# Mutations in a nanobody directed at Rv1506c

The site on Rv1506c, a putative methyltransferase from Mycobacterium tuberculosis, posed a problem of mixed chemistry. Its largely helical surface placed nonpolar side chains among acidic and basic ones, so a binder had to cover hydrophobic patches without leaving buried charges unpaired. All structures and binding effects described here were predicted by computation, and none was measured experimentally.

Target sequence: MRIVNAADPFSINDLGCGYGALLDYLDARGFKTDYTGIDVSPEMVRAAALRFEGRANADFICAARIDREADYSVASGIFNVRLKSLDTEWCAHIEATLDMLNAASRRGFSFNCLTSYSDASKMRDDLYYADPCALFDLCKRRYSKSVALLHDYGLYEFTILVRKAS

Starting nanobody (VHH, 124 residues): EVQLVESGGGVVQPGGSLRLSCAASGFPIDGYSMYWYRQAAGIERELIAAILILKGIYYVDSVKGRFTISRDNSENTMYLQMNSLRAEDTGLYYCARPDSGSGRFGSLEVILSWGQGTLVTVSS

Backbone model:
């Protein structure tokens, strides 16, 4: 109760927003947000815009990049499907995207990946399974001293949180 | 400001060795992917080796087993140990840090910082 009452409004970018599930999550928990969802799929952006018609301070943009700075940015599920890209090309793409997330986020950002600790027999050739320690180390060295690696839940994925000093 | 300075080039006979250095300033070298390029006369620069922060060490086939990339984070310096040198290894050698926003591996496009280069001549 006090956490909700003490919470100030904040701005957030949702890179790879799909139908806007993150906005649902935030609204359900009483967060006051200025939300921008970004997705490459015109169909998902259109559906999200209709779904949230009338929601003040919610915008949906069909794009591959974030064009506005916000307090926070989130990238969920966007690093997993590499299709036929070589690992070297996909890793370069991830690195550039993380630099963009950092530049677009005043207070911090988060992202998730499939983990290299997944069962090798179940790994798919069209998916990318990231080294959680390498990504954590990159974030610590390049973006912030305040980085968390969350790999304690029952999925074949991990989450990294980067908190920036203001 | 970001600055990269290559050194260690020189004249060497075929079969010889050289060690190139890339001294970095303005950023911590251990936080970034770092590349070595080579430019022979009359052709474009080509990527020959890299330390990739998310993938590890990469070499093109023509230098595998002969060249070794490394870095010393305490000296903020990257190295290229070149053994068994051949005449076709003659050229200017550059180190580079890929800049944010490129999203490409090994390309010469737009977002790489270049040093002055160091000349390697393998005389036969």
């Amino acid at each position: 109760m006090r956490i909700v009452n003490a919470a100030d409004p904040f701005s957030i970018n949702d890179l790879g927003c799909g139908y806007g599930a993150l906005l649902d999550y935030l609204d359900a928990r009483g967060f006051k947000t200025d939300y921008t969802g970004i997705d490459v799929s015109p169909e998902m952006v259109r559906a999200a815009a209709l779904r949230f018609e009338g929601r003040a301070n919610a915008d949906f943009i069909c794009a591959a990049r974030i064009d506005r700075e916000a307090d926070y940015s989130v990238a969920s599920g966007i690093f997993n499907v590499r299709l036929k890209s070589l690992d070297t090309e996909w890793c370069a793409h991830i690195e550039a995207t993380l630099d963009m997330l950092n530049a677009a986020s005043r207070r911090g950002f988060s992202f998730n990946c499939l983990t290299s600790y997944s069962d090798a027999s179940k790994m798919r050739d069209d998916l990318y399974y990231a080294d959680p320690c390498a990504l954590f180390d990159l974030c610590k060295r390049r973006y912030s001293k305040s980085v968390a690696l969350l790999h304690d839940y029952g999925l074949y994925e991990f989450t990294i949180l980067v908190r920036k000093a203001s | 400001e970001v600055q990269l300075v290559e050194s260690g080039g020189g004249v060497v006979q075929p079969g010889g060795s050289l060690r190139l250095s890339c001294a970095a300033s303005g950023f911590p070298i251990d936080g970034y992917s770092m590349y070595w390029y080579r430019q022979a006369a009359g052709i474009e620069r080509e990527l020959i080796a890299a330390i990739l922060i998310l993938k590890g060490i990469y070499y093109v086939d023509s230098v595998k087993g002969r060249f070794t990339i490394s870095r010393d984070n305490s000296e903020n310096t990257m190295y290229l140990q070149m053994n068994s040198l051949r005449a076709e290894d003659t050229g200017l050698y550059y180190c580079a840090r890929p800049d944010s926003g490129s999203g490409r591996f090994g390309s010469l496009e737009v977002i790489l910082s270049w040093g002055q280069g160091t000349l390697v001549t393998v005389s036969s």

Residues were numbered sequentially along each chain rather than by an antibody scheme. In the starting model, the binder's CDR1 loop met target E95, R141 and R142. In CDR2, binder L54 lay against target C91, I94, A134, L135 and L138, while CDR3 reached target T88, E89 and D99. A script chose the mutations, always in the binder, and applied them to the current lead, the best design up to that point.

1. S33R replaced a CDR1 serine that hydrogen-bonded to target E95. The variant showed far poorer predicted binding, and the starting design remained the lead. No reliable pose emerged. Although arginine can pair with glutamate, the position probably lacked room for so long a side chain.

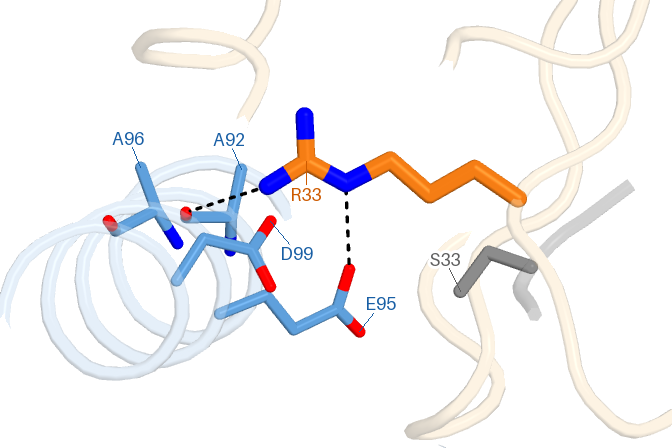
S33R near target A92, E95, A96 and D99, with the old side chain gray, the new one orange and target residues blue. Only one of the repeated predictions is pictured each time, with dashes for its possible hydrogen bonds; only those that persist from model to model count as bonds in the text.

2. R104A shortened a CDR3 arginine that only grazed target E89 and A92. The computed verdict was a gain, and R104A was carried forward. The pose shifted, leaving A104 in light contact with target A64, R65 and H93. Binder F105 left target T88 and E89, binder Y35 and L47 engaged T88, and the backbone of binder S33 bonded to target E95. Removing a bulky, charged residue may have let the nanobody settle differently.

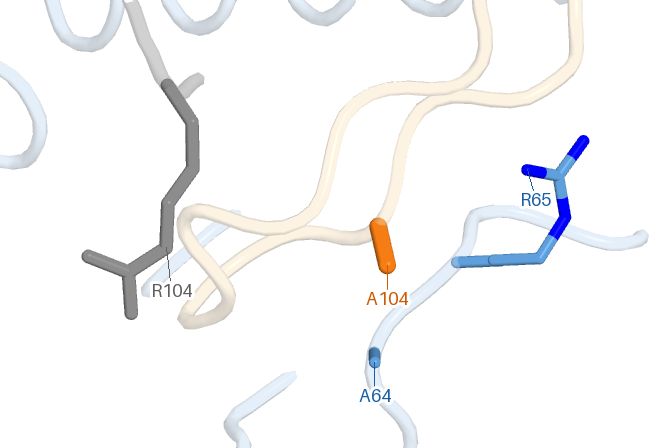
R104A near target A64 and R65, with the old binder superimposed on the new pose.

3. K55Y replaced a CDR2 lysine that formed a salt bridge with target D87. The variant was predicted to bind about as well as the current lead and was not kept. Y55 hydrogen-bonded to target R82 and lay against target D87, C91 and Y128. These gains may have been offset by the missing salt bridge and reduced packing by binder I53 and L54.

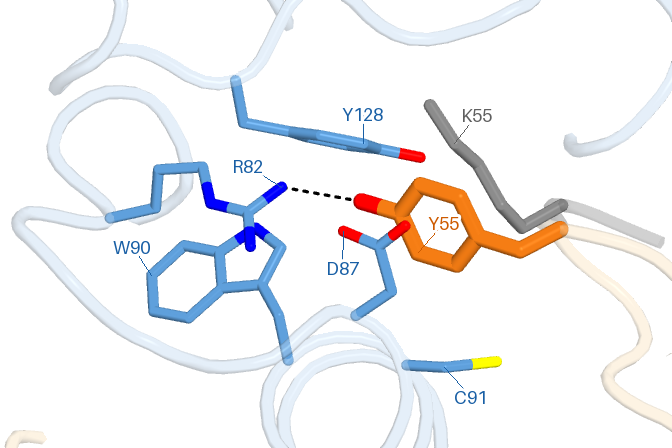
K55Y among target R82, D87, W90, C91 and Y128.

4. K55Y was next combined with I111S, replacing both the lysine paired with target D87 and a CDR3 isoleucine with no persistent target contact. The pair was predicted to be beneficial, and both mutations entered the lead. Y55 bonded to target R82 and rested against target D87, W90 and C91, while binder V110 gained contact with target A96. Since K55Y alone had been neutral, I111S apparently contributed, but S111 made no lasting contact that would explain how.

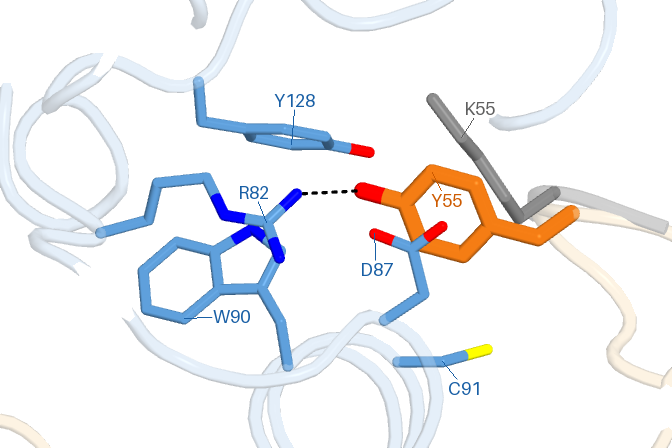
K55Y in the double mutant, with target R82, D87, W90, C91 and Y128.

5. S100H enlarged a CDR3 serine that touched and hydrogen-bonded to target D99. The variant was expected to bind less avidly than the current lead. H100 only brushed D99, and binder F105 lost contact with target I38. The ring may have fitted poorly where the small hydroxyl had sat, disturbing the loop.

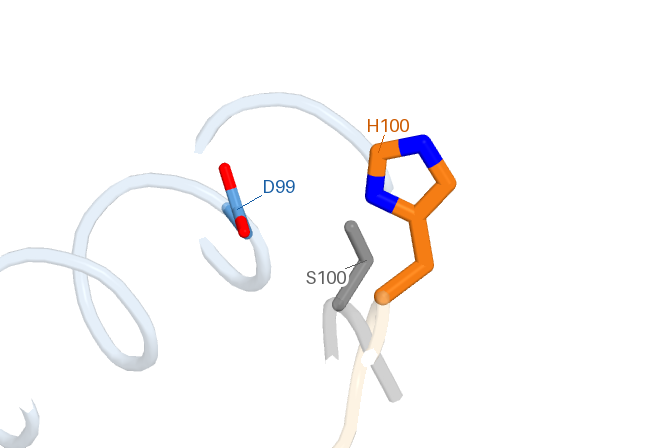
S100H beside target D99.

6. Y55R replaced the tyrosine that bonded to target R82 and contacted target D87, W90 and C91. Weaker binding was computed. R55 formed a salt bridge with D87, touched target Y128 and bonded to the backbone of target Y129, but brought its positive charge close to R82. That repulsion and the loss of aromatic packing probably outweighed the new bonds.

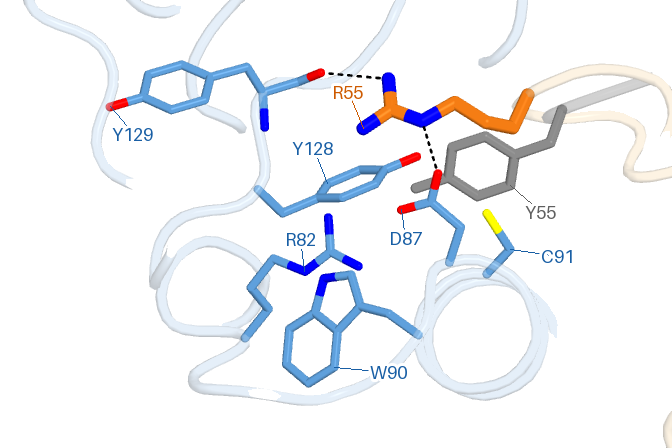
Y55R among target R82, D87, W90, C91, Y128 and Y129.

7. S33K replaced the serine that now bonded to target E95 through both backbone and side chain. The variant showed much poorer modelled binding and could not be placed with confidence. As with arginine, a complementary charge seemed unable to compensate for a long side chain at a close polar contact.

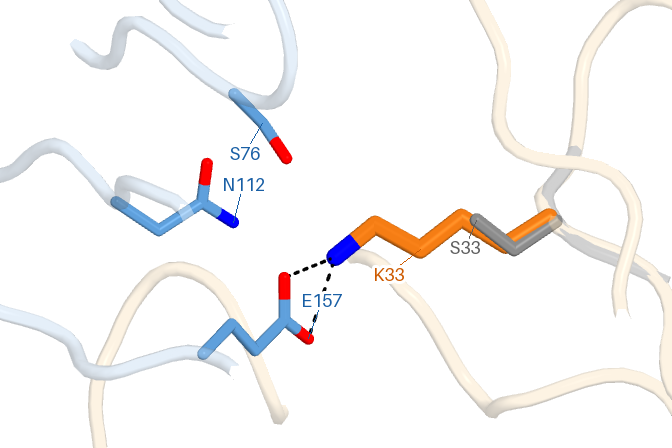
S33K with target S76, N112 and E157, the old binder overlaid on the new pose.

8. D30G and V110N removed a CDR1 salt bridge to target R141 and a CDR3 valine seated against target A92, H93 and A96. The predicted verdict was a loss. Neither new residue held a target contact, and hydrogen bonds from binder S100 to target D99 and binder G103 to target R65 disappeared. New contacts, including a salt bridge from binder R97 to D99, evidently did not compensate. This design alone could not separate the two mutations.

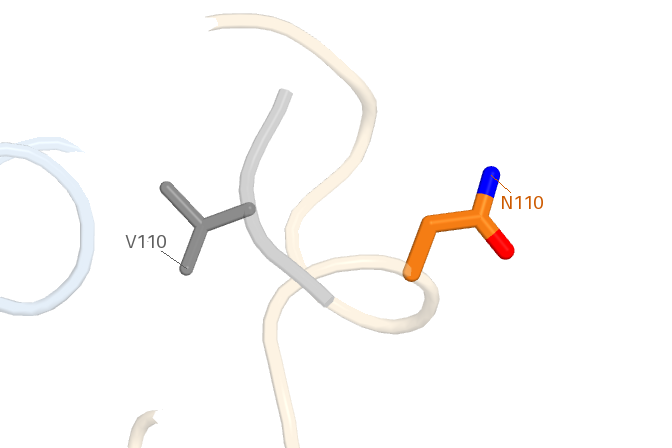
V110N with the old binder overlaid on the new pose and no target residue near enough to draw.

9. Y55R and V110T changed the tyrosine bonded to target R82 and the valine lying on target A92, H93 and A96. The variant was predicted to bind the target worse. R55 again paired with target D87, while T110 lost the valine's contacts despite its similar shape, and the same two CDR3 hydrogen bonds disappeared. Because Y55R had been unfavorable alone, the cost of V110T remained uncertain.

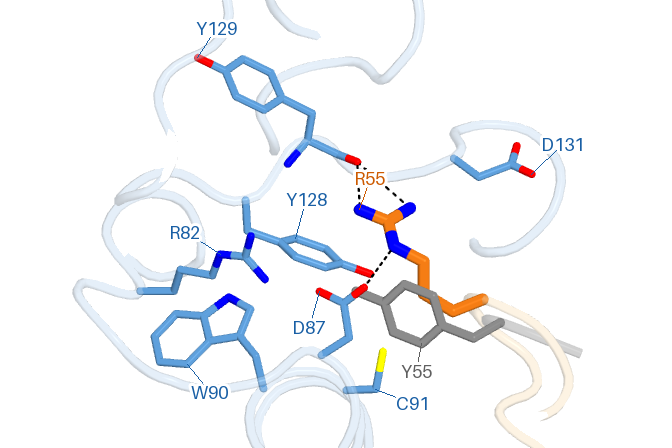
Y55R with target R82, D87, W90, C91, Y128, Y129 and D131.

10. D30G alone removed the aspartate paired with target R141. The mutation was computed to be inconsequential and was not kept. G30 scarcely reached R141, and binder R97 came near the like charge of target R142. The salt bridge therefore seemed dispensable, which pointed to V110N as the main liability in design 8.

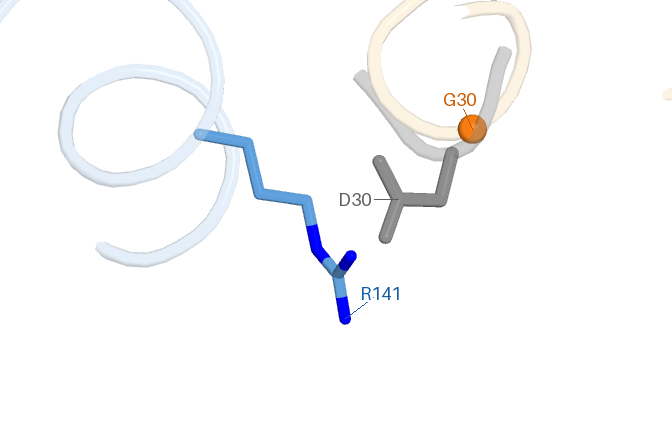
D30G beside target R141.

11. G103P replaced a CDR3 glycine whose backbone hydrogen-bonded to target R65. The variant was expected to bind less avidly than the current lead. P103 pressed against target R65 and M100 without forming that bond, and binder S100 lost its bond to target D99. Proline restricts the backbone and has no amide hydrogen, either of which could have upset this part of the loop.

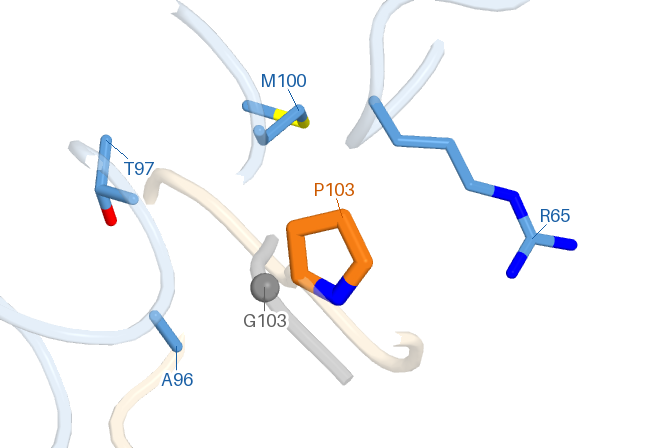
G103P near target R65, A96, T97 and M100.

12. P28D and Y32Q changed two CDR1 residues, a proline with no stable target contact and a tyrosine resting against target R142. Far weaker binding was computed, with no dependable pose from which to read contacts. The cause could have been lost aromatic packing, a loop loosened by removal of its proline, or both.

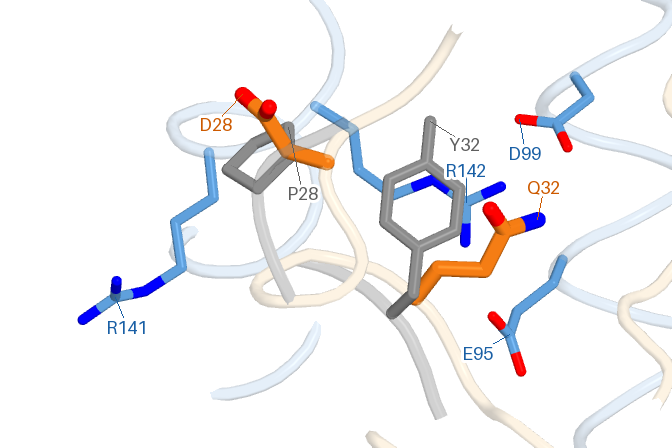
Y32Q and P28D with target E95, D99, R141 and R142.

13. V110D put a carboxylate in place of the valine covering target A92, H93 and A96. The variant showed poorer predicted binding. D110 made no sustained contact, and the CDR3 hydrogen bonds to target D99 and R65 were again lost. Asparagine, threonine and aspartate had all failed to hold this alanine-rich patch, suggesting that a nonpolar side chain was needed to anchor the loop there.

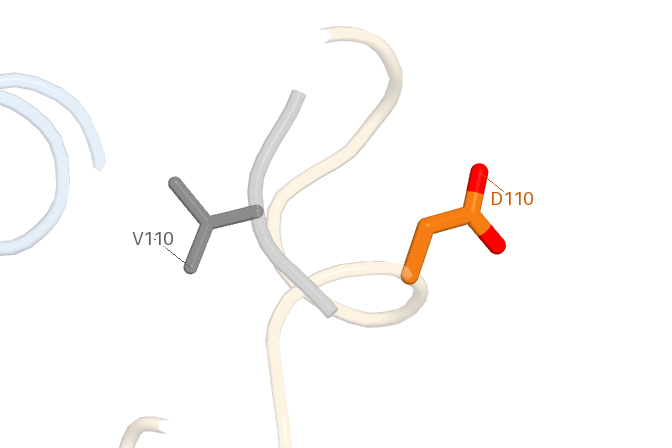
V110D with the old binder superimposed on the new pose and no target residue within drawing distance.

14. F105H altered a CDR3 phenylalanine that sat among target L15, I38, D39, V40, A63, A64 and I78 and shared a backbone hydrogen bond with A64. The computed verdict was neutral, and the lead was unchanged. H105 kept that bond and the contacts with L15, V40, A64 and I78, so a smaller, more polar ring apparently sufficed. Binder S100 lost its hold on target D99, suggesting that this loss alone did not explain the earlier setbacks.

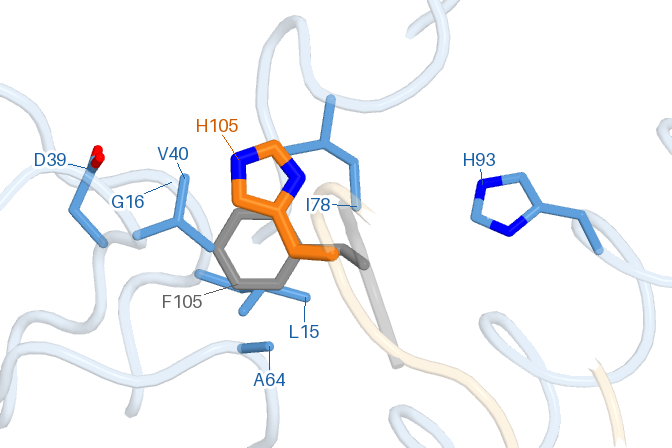
F105H among target L15, G16, D39, V40, A64, I78 and H93.

15. G103F and A104D replaced the glycine bonded to target R65 and an alanine that lightly touched target A64, R65, H93, T97 and M100. The variant was predicted to bind about as well, and neither mutation was kept. F103 preserved the backbone bond and reached target A96 and T97, while D104 formed a salt bridge with R65. Binder F105 lost contact with target I38 and V40, which may have cancelled those gains. Bulk alone thus seemed an unlikely explanation for the effect of G103P.

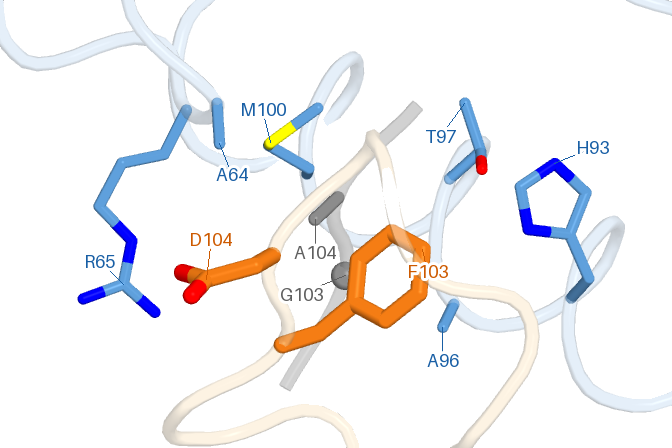
G103F and A104D near target A64, R65, H93, A96, T97 and M100.

16. G103P and S107R changed two CDR3 residues whose backbones bonded to target R65 and H93, respectively. The pair was predicted to be strongly detrimental. Both bonds were lost, P103 only skimmed the surface, and R107 found no steady partner. The drop exceeded that for G103P alone, implying an added cost from S107R, at least alongside the proline.

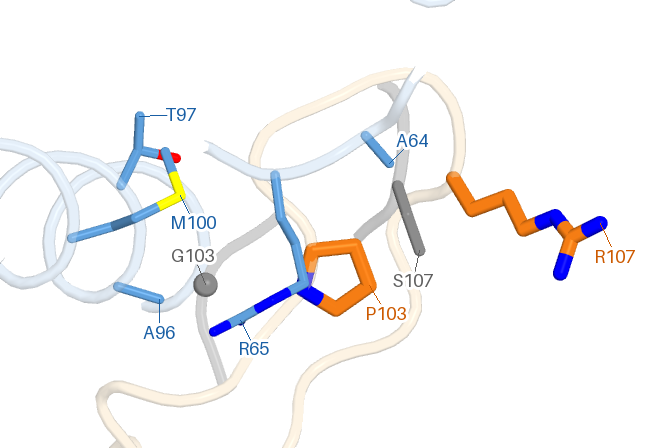
G103P and S107R near target A64, R65, A96, T97 and M100.

17. G31A added a methyl group to a CDR1 glycine whose backbone bonded to target R142. The variant was expected to bind more avidly than the current lead and replaced it. A31 retained the bond and nestled against target R141 and R142, with no contact changes elsewhere. The methyl probably filled a small gap beside the two arginines.

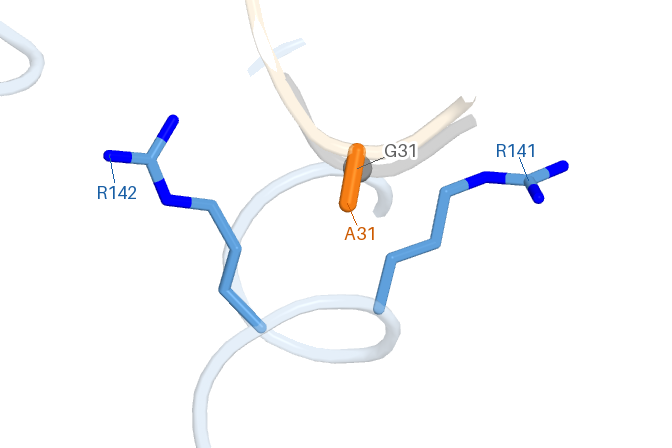
G31A beside target R141 and R142.

18. Y55K restored the original lysine in place of the tyrosine contacting target R82, D87, W90 and C91. Weaker binding was computed. K55 touched D87 and C91 but lost R82 and W90, and it did not recover its earlier salt bridge. Binder A31 and L54 also lost some packing. Tyrosine therefore appeared useful in this background, although it had made little difference in design 3.

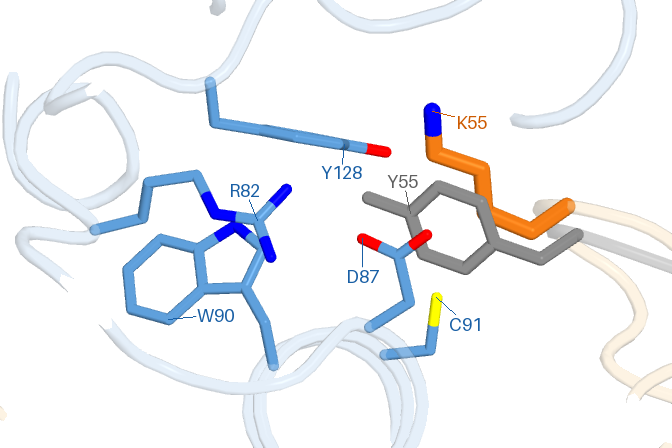
Y55K among target R82, D87, W90, C91 and Y128.

19. Y55R and A104D replaced the same tyrosine and the alanine lying loosely by target A64, R65, H93 and T97. The variant showed poorer predicted binding and was not kept. R55 paired with target D87 but again approached positively charged target R82. D104 formed no salt bridge this time, and binder G103 lost its bond to R65. The result was consistent with the cost of Y55R alone, while the effect of A104D was not isolated.

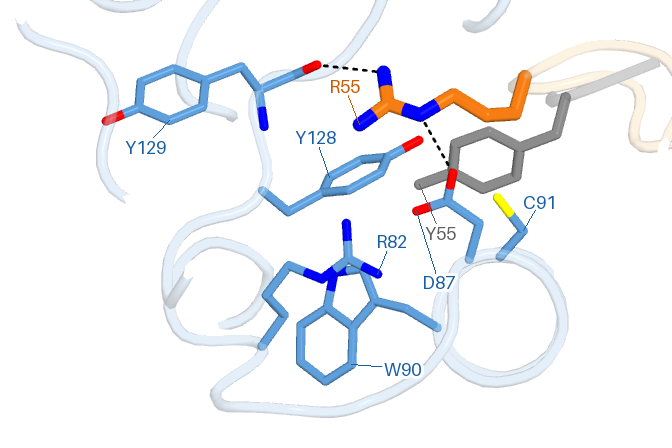
Y55R with target R82, D87, W90, C91, Y128 and Y129.

The best design overall was design 17, which carried G31A, K55Y, R104A and I111S. It was predicted to bind far better than the starting nanobody, and its interface was modelled with moderate confidence.

Final sequence: EVQLVESGGGVVQPGGSLRLSCAASGFPIDAYSMYWYRQAAGIERELIAAILILYGIYYVDSVKGRFTISRDNSENTMYLQMNSLRAEDTGLYYCARPDSGSGAFGSLEVSLSWGQGTLVTVSS

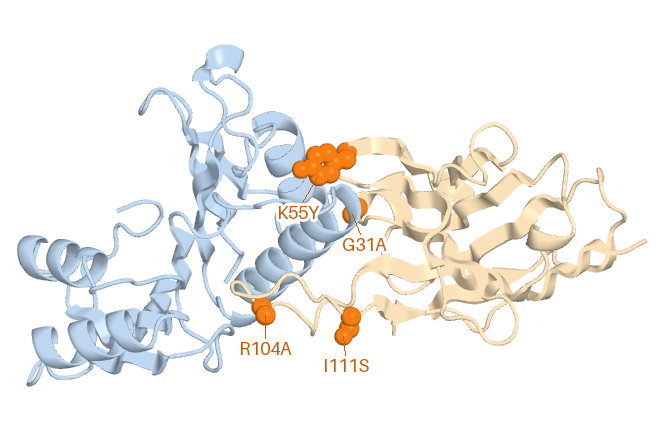
The final complex, with the target pale blue, the binder pale orange and side chains that differ from the start as orange spheres.

In CDR1, the predictions favored small, closely fitting residues: alanine at position 31 against target R141 and R142, and serine at 33 bonded to target E95. Binder Y32 also met R142, although its role was never isolated. In CDR2, binder I53 and L54, neither of which was mutated, covered the nonpolar patch around target I94, L135 and L138. Position 55 did best as tyrosine, which could both bond to target R82 and lie against target W90. In CDR3, the favored pattern was a backbone at 103 able to bond to target R65, alanine rather than arginine at 104, an aromatic ring at 105 near target L15 and I78, and nonpolar valine at 110 against target A92 and A96. Serine at 111 was favored alongside Y55, apparently by an indirect route.

The predictions argued against long basic residues at binder positions 33 and 55, histidine at 100, proline at 103 (especially with S107R), polar replacements at 110, and the P28D and Y32Q pair. Salt bridges were a poor guide, since one could be removed with little predicted effect and designs that added one did not improve. Overall, the models favored close packing and intact backbone hydrogen bonds over additional charge pairs.